# A minibinder for the adenine nucleotide alpha hydrolases-like protein of Rhizoclosmatium globosum

Target sequence: MPEQNAIPTVTATDTEPRRTIAIAIDSSKYSAHAFQFALDNYLKPTDYVALINVQQYQSTVHKARSPPADTATPMEESYDILEKYSKILKAKHYECKEVFIHPNEISVKESVVRAVATLKADALIIGSRGEAASRSALGSVSDYCAHYCQCPVLIARPNEEDSEAGLTAA

Starting binder sequence: GAERYIEAIEKRSKYAGRYLRQALELLKDNSDEEAYEWILDQARGSMKYYVPISEEALKAILEALEEEAEAQ

The predicted pose of the binder on its target:
């Protein structure tokens, strides 16, 4: 009778504690690429994935004027983005959660750093801006996270093929 | 408990209710005062921004979240 086929020893305690991997996402192709890179190259089957979305400044236009009746609210837009990515993860059998952040008076970059710390993430995966014209391809959010997050930060930059082909997510 | 308040908010806005559940989970996972303060401030800001709610109801909700998180 194979007692070693008992499931508990393989999944929980034999190797390492379960990691919490944070992935910062928005509607941009850069976050779509970072997500796909994580899925293909970084995530382990046992990882717990926290998808983070921070409400962006385009949403502040909603305060200045009434949106049309059939447009999504900022919160709706954020959760729609989060649900798109979480469905992909769930289809591949990852445990995950969707984390919406309302920044209040704190900048987006500070909000991401605080969310990563509060989630106790073991790593953050975030996209770069991918602007090839500058000496640095990092956007202000990814640059700030690299300096101030207390966990490893992986900044995924699209290569020419990824950039041209586009990723299916967002 | 906090569940009753969260369910009441969910009937008015499913996304606002989901946000309160997120806040409760984060409070349960953290004991650091700075994290608590940030989580509650986030919940307060998002409820006021996205849900028509009185200050009294908002205060009651936030106290219920904190009380439940501390009970663990």
């Amino acid at each position: 009778m194979p007692e070693q086929n008992a499931i508990p020893t393989v999944t929980a305690t034999d190797t390492e504690p379960r990691r919490t991997i944070a992935i910062a996402i928005d509607s941009s192709k850069y976050s779509a690429h970072a997500f796909q890179f994580a899925l293909d190259n970084y995530l382990k089957p046992t990882d717990y994935v926290a998808l983070i979305n921070v409400q962006q400044y385009q949403s502040t236009v909603h305060k200045a004027r009434s949106p049309p009746a059939d447009t999504a609210t900022p919160m709706e837009e954020s959760y729609d983005i989060l649900e798109k990515y979480s469905k992909i993860l769930k289809a591949k059998h990852y445990e995950c959660k969707e984390v919406f952040i309302h920044p209040n008076e704190i900048s987006v970059k500070e909000s991401v750093v605080r969310a990563v710390a509060t989630l106790k993430a073991d790593a953050l995966i975030i996209g770069s801006r991918g602007e090839a014209a500058s000496r640095s391809a990092l956007g202000s959010v990814s640059d700030y996270c690299a300096h101030y997050c207390q966990c490893p930060v992986l900044i995924a930059r699209p290569n020419e093929e990824d950039s041209e082909a586009g990723l299916t997510a967002a | 408990g906090a569940e009753r308040y969260i369910e009441a908010i969910e009937k008015r806005s499913k996304y606002a209710g989901r946000y309160l559940r997120q806040a409760l989970e984060l409070l349960k996972d953290n004991s650091d005062e700075e994290a608590y303060e940030w989580i509650l401030d986030q919940a307060r800001g998002s409820m006021k921004y996205y849900v028509p709610i009185s200050e009294e109801a908002l205060k009651a909700i936030l106290e219920a979240l904190e009380e439940e998180a501390e009970a663990q």

All structures and binding outcomes described here were predicted by computation, and none was measured in a laboratory.

## Round 1: R18->Q/L26->I

The replacements R18->Q/L26->I, both in the binder's second helix, were disfavored by the calculation relative to the starting design. R18 had rested against target Y79 and formed salt bridges with target E83 and E98; neutral glutamine kept only the Y79 contact. L26 had leaned on target T118, whereas isoleucine merely grazed target K97 and T118. Binder S46 also lost contact with target H102. Giving up charge pairing without gaining new packing may have been costly, but the replacements could not be judged separately.

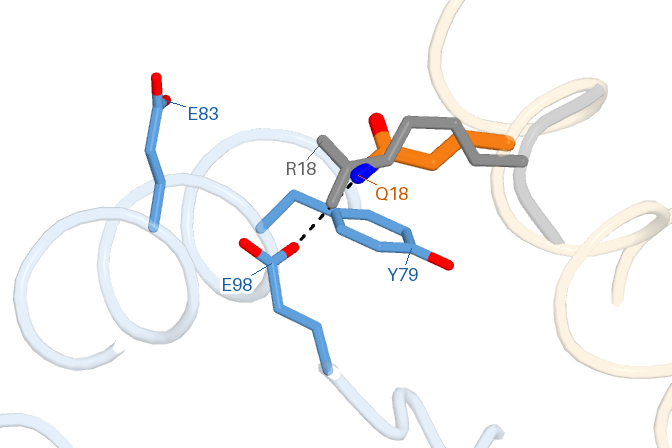
R18->Q near target Y79, E83 and E98, with the old side chain in gray, the new one in orange and target residues in blue. The close-ups each come from a single predicted structure, whose polar contacts are dashed; the description keeps to bonds found in a majority of the models.

## Round 2: R18->I/Y50->V

The calculation strongly disfavored R18->I/Y50->V, and the binder could no longer be placed reliably on the target. Isoleucine removed the charge at binder position 18. Y50, in the third helix, had hydrogen-bonded to target Q55 and lain against target M75. Valine is shorter and has no hydroxyl, so it probably could do neither, although either replacement might have caused the decline.

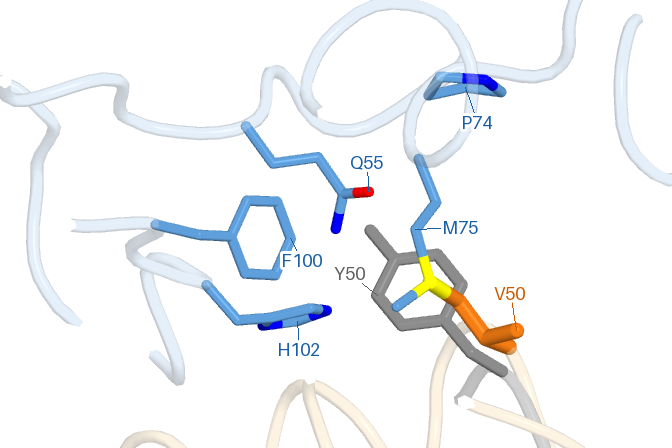
Y50->V with target Q55, M75, F100 and H102.

## Round 3: Y15->F/I39->A

Y15->F/I39->A was also strongly disfavored, leaving no dependable model of the complex. In the binder's second helix, Y15 had covered target M75, E76 and Y79, and in the third, I39 had met target T118. Phenylalanine preserves the ring, whereas alanine removes most of the isoleucine side chain. A gap beside target T118 was therefore a plausible, though unproven, cause.

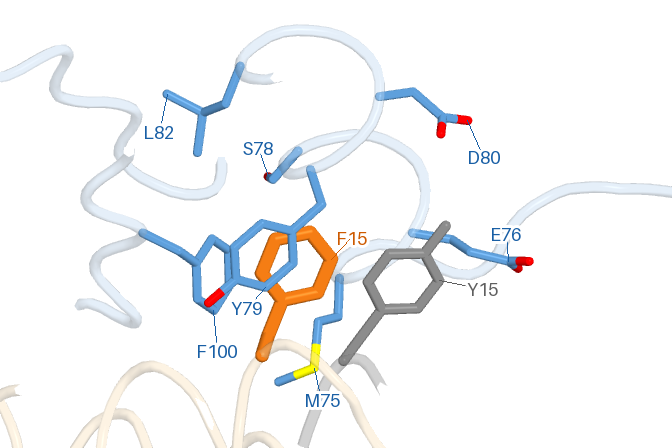
Y15->F, overlaid on the earlier design's pose, near target M75, E76 and Y79.

## Round 4: Q42->H

On its own, Q42->H was strongly disfavored by the calculation, and the binding arrangement became uncertain. From the binder's third helix, Q42 had contacted target I101 and hydrogen-bonded to the backbone of target H102, where a strand gives way to a loop. Histidine can also form hydrogen bonds, but its rigid ring may not reproduce the reach and geometry of the glutamine amide.

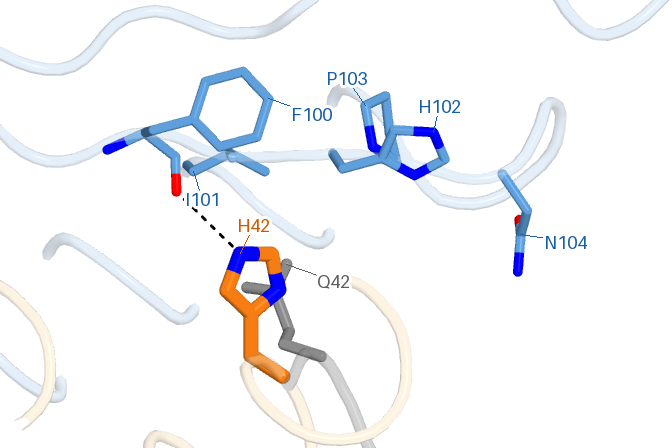
Q42->H beside target F100, I101, H102 and N104.

## Round 5: R18->V

The single replacement R18->V was favored by the calculation and became the current lead. The binder gave up its salt bridges to target E83 and E98, and valine settled against target M75 and F100 in place of target Y79. The charge pairs were thus dispensable, and a compact nonpolar side chain apparently suited this hydrophobic patch between a target helix and strand. The similar isoleucine had fared badly in round 2, perhaps because of its extra bulk or the accompanying loss of binder Y50.

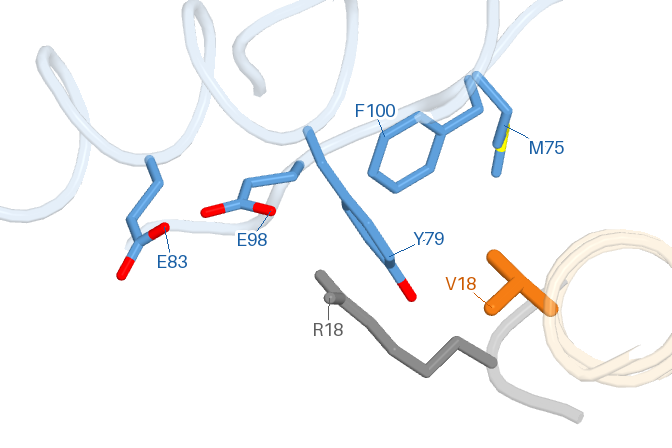
R18->V among target M75, Y79, E83, E98 and F100.

## Round 6: L26->V/Y50->F

Against the new lead, L26->V/Y50->F was strongly disfavored and yielded no trustworthy placement. In that lead, binder L26 only brushed target L119, and binder Y50 lay against target M75 without its earlier hydrogen bond. Since phenylalanine retains the ring, these contacts did not explain so large a decline. Valine's lower helix propensity or the missing tyrosine hydroxyl might have contributed.

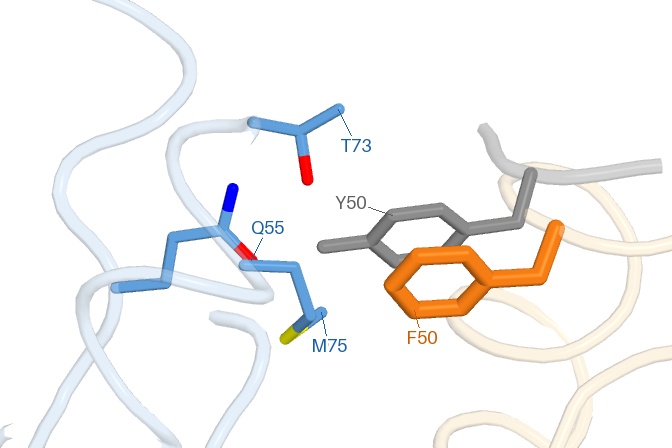
Y50->F near target Q55, T73 and M75.

## Round 7: Q42->T/G45->N

The calculation disfavored Q42->T/G45->N, a pair in the binder's third helix. Threonine still touched target H102 but lacked glutamine's hydrogen bond to its backbone. Where G45 had only skimmed target H102 and N104, asparagine made contact and a hydrogen bond with target N104. However, binder D41 lost its backbone hydrogen bond to that same residue, and binder Y49 parted from target H102. The new polar contact seemed insufficient to make up for those it displaced.

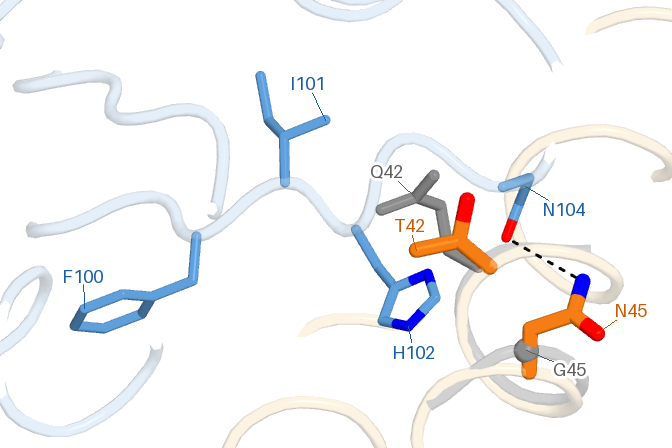
Q42->T/G45->N beside target I101, H102 and N104.

## Round 8: W38->F

W38->F was strongly disfavored by the calculation, with no well-defined complex predicted. The tryptophan, in the binder's third helix, had spanned strand residue I101 and helix residues R114, A115 and T118 of the target. A smaller ring might cover that surface less fully, although without a reliable structure this remained a guess.

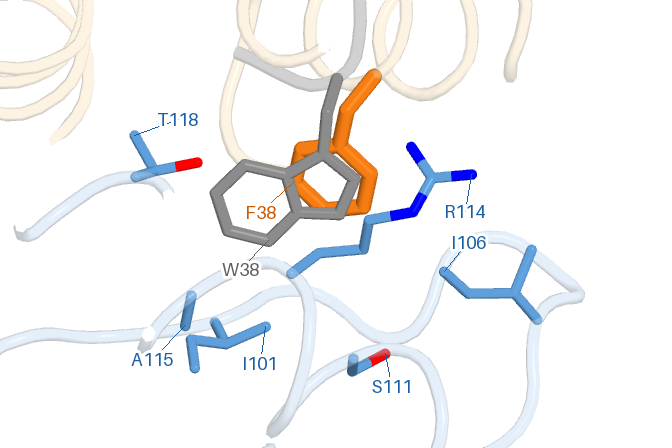
W38->F, overlaid on the earlier design's pose, near target I101, R114, A115 and T118.

## Round 9: Y19->D/Y49->F

Y19->D/Y49->F was strongly disfavored, and the binder's position was left unresolved. In the current lead, Y19 of the second helix nestled among target M75, F100, I101 and H102 and hydrogen-bonded to target Q55 and the H102 backbone. Binder Y49, in the third helix, lay against target Y57 and H102. Putting a short, charged aspartate into the largely nonpolar site of Y19 was probably more disruptive than removing the hydroxyl of Y49.

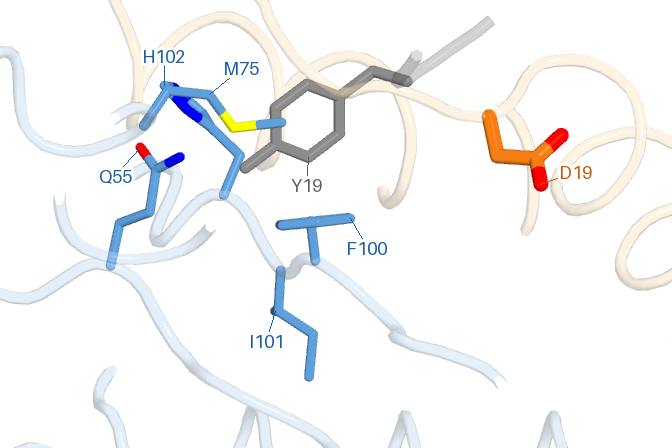
Y19->D, overlaid on the earlier design's pose, with target Q55, M75, F100, I101 and H102.

## Round 10: Y19->A/Q42->R

The calculation strongly disfavored Y19->A/Q42->R, again finding no convincing complex. Alanine stripped away the ring and hydroxyl of binder Y19, while arginine put a longer, charged side chain in place of binder Q42. Both original residues had hydrogen-bonded to the backbone of target H102, so the pair probably undermined a shared anchor point.

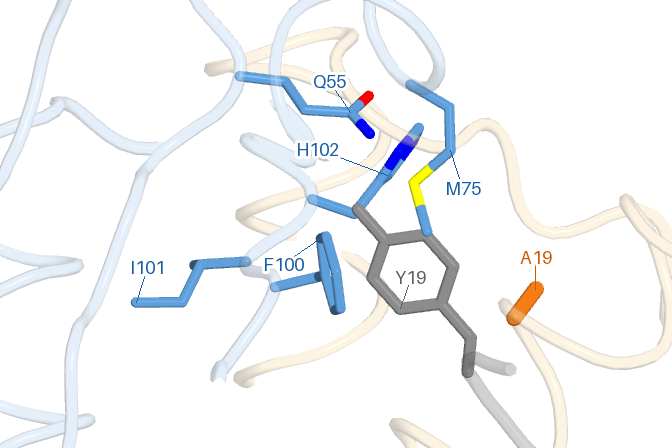
Y19->A, overlaid on the earlier design's pose, with target Q55, M75, F100, I101 and H102.

## Round 11: N30->K/D41->H

N30->K/D41->H was likewise strongly disfavored, and its docking could not be predicted with confidence. N30, in a binder loop, had hydrogen-bonded to the backbone of target T118, a role for which lysine may be too long and flexible. Binder D41 had bonded to target N104 through its own backbone, which histidine could in principle still do. Added positive charge near target R114 and K120 was another possible liability.

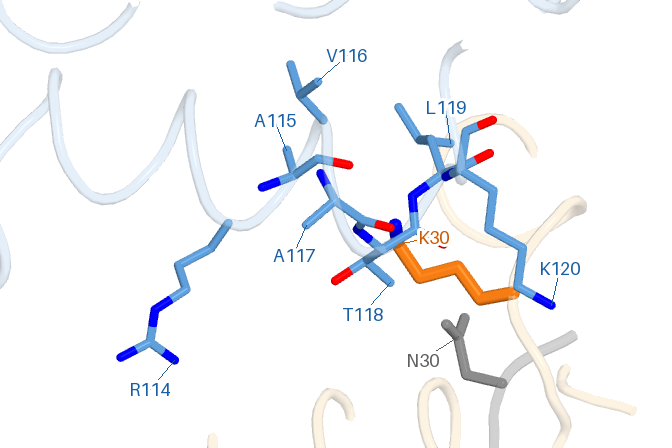
N30->K, overlaid on the earlier design's pose, near target R114, T118, L119 and K120.

## Round 12: A35->S

A35->S was neither favored nor disfavored by the calculation, so the current lead was retained. At this position in the binder's third helix, alanine and serine each made only glancing contact with target T118. The added hydroxyl apparently found no useful partner.

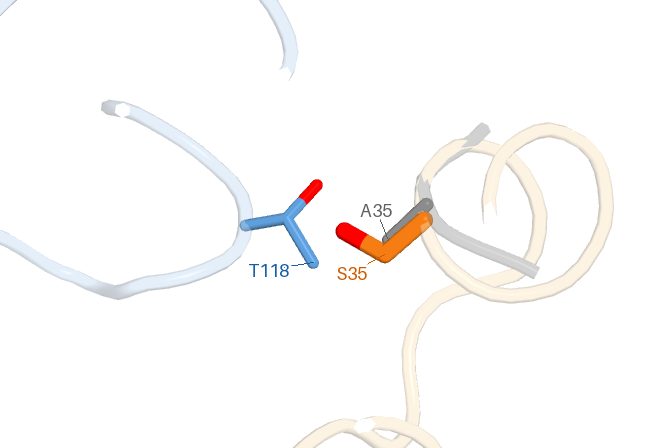
A35->S next to target T118.

## Round 13: W38->F/A57->E

The calculation favored W38->F/A57->E, which became the current lead. Phenylalanine kept the contacts with target I101, R114 and A115 but not T118. Binder Y19 gained packing against target Q55, binder Q42 against target I101, and the backbone of binder E34 hydrogen-bonded to target R114.

W38->F alone had been strongly disfavored on the same lead, so the difference lay with A57->E. Yet position 57, in the binder's fourth helix, made no consistent target contact before or after. The contacts did not explain this reversal, which might reflect an indirect effect on the binder's fold or overall charge.

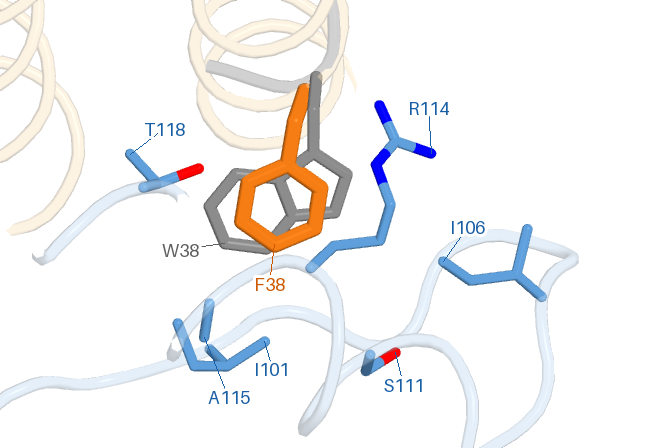
W38->F among target I101, I106, R114, A115 and T118.

## Round 14: Y19->W/D41->P

Y19->W/D41->P was strongly disfavored by the calculation. Tryptophan stayed against target M75, F100, I101 and H102, but lost tyrosine's contact with target Q55 and its hydrogen bond to the H102 backbone. Proline preserved the backbone bond from binder position 41 to target N104. Elsewhere, binder E34 lost its hydrogen bond to target R114, and binder Q42 and G45 lost contacts with target H102. The larger ring, a proline-induced distortion of the third helix, or both could have loosened this region.

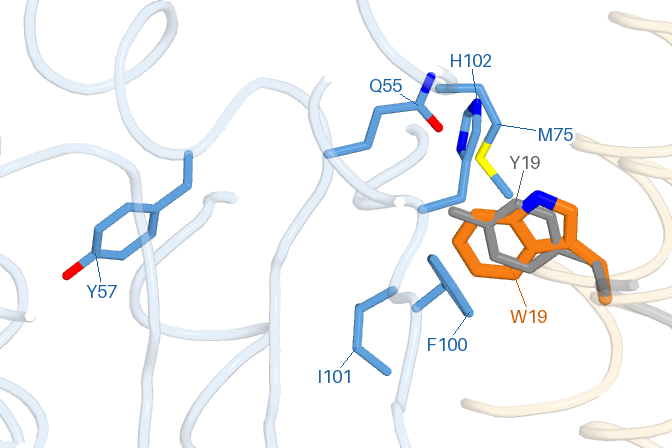
Y19->W with target Q55, M75, F100, I101 and H102.

## Round 15: Y15->P/Y49->S

Y15->P/Y49->S was favored by the calculation and carried forward. Proline touched only target M75, giving up tyrosine's contacts with target E76 and Y79. Serine at binder position 49 no longer reached target Y57, but stayed against target H102 and added a hydrogen bond to it. Binder Q22 gained contact with target F100. Meanwhile, binder Y19 lost its packing against target Q55 and its bond to the H102 backbone, and binder E34 lost its bond to target R114. The serine hydrogen bond may have helped, but neither replacement was tested alone.

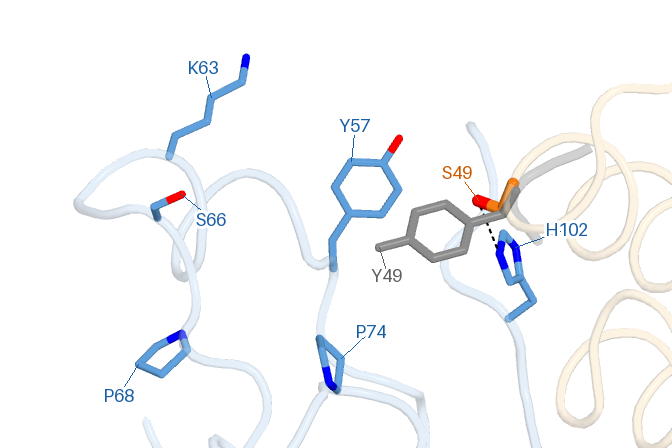
Y49->S near target Y57, P74 and H102.

## The final design

The best design carried Y15->P/R18->V/W38->F/Y49->S/A57->E. The calculation strongly favored it over the start, and its interface was predicted with confidence.

Final binder sequence: GAERYIEAIEKRSKPAGVYLRQALELLKDNSDEEAYEFILDQARGSMKSYVPISEEELKAILEALEEEAEAQ

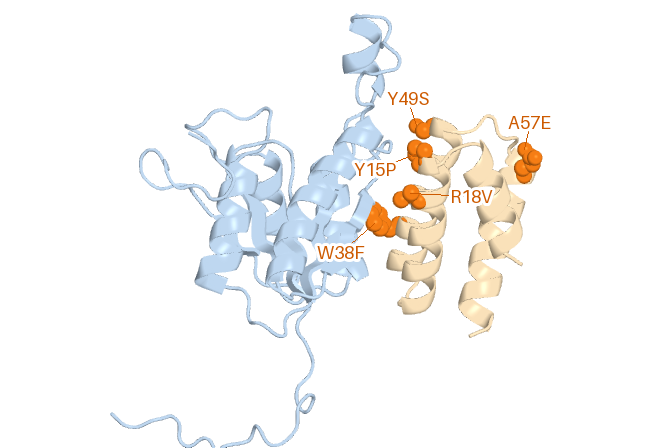
The final complex, with the target in pale blue, the binder in pale orange and side chains that differ from the start as orange spheres.

## What the predictions favor against this target

The predictions favored nonpolar coverage of target M75, Y79 and F100, with compact valine at binder position 18 and tyrosine at 19, whose hydroxyl could reach target Q55. Along the target's strand and following loop, they favored designs retaining polar partners: binder Q22 for the F100 backbone, Q42 for the H102 backbone and the D41 backbone for N104. Small proline at binder position 15 and serine at 49, which bonded to target H102, were favored as a pair.

The target helix bearing R114, A115 and T118 was met by an aromatic ring at binder position 38 and by I39, with binder N30 bonding to the T118 backbone. Phenylalanine at 38 was favored over tryptophan only alongside binder E57.

The clearest change to avoid was replacing binder Q42, since every variant there was disfavored, including histidine alone. Changes at binder Y19, L26, N30, I39, D41 and Y50 also fared poorly, though only tested in pairs. Overall, the predictions favored well-fitted nonpolar contacts and hydrogen bonds to the target's backbone over large side chains or salt bridges for their own sake.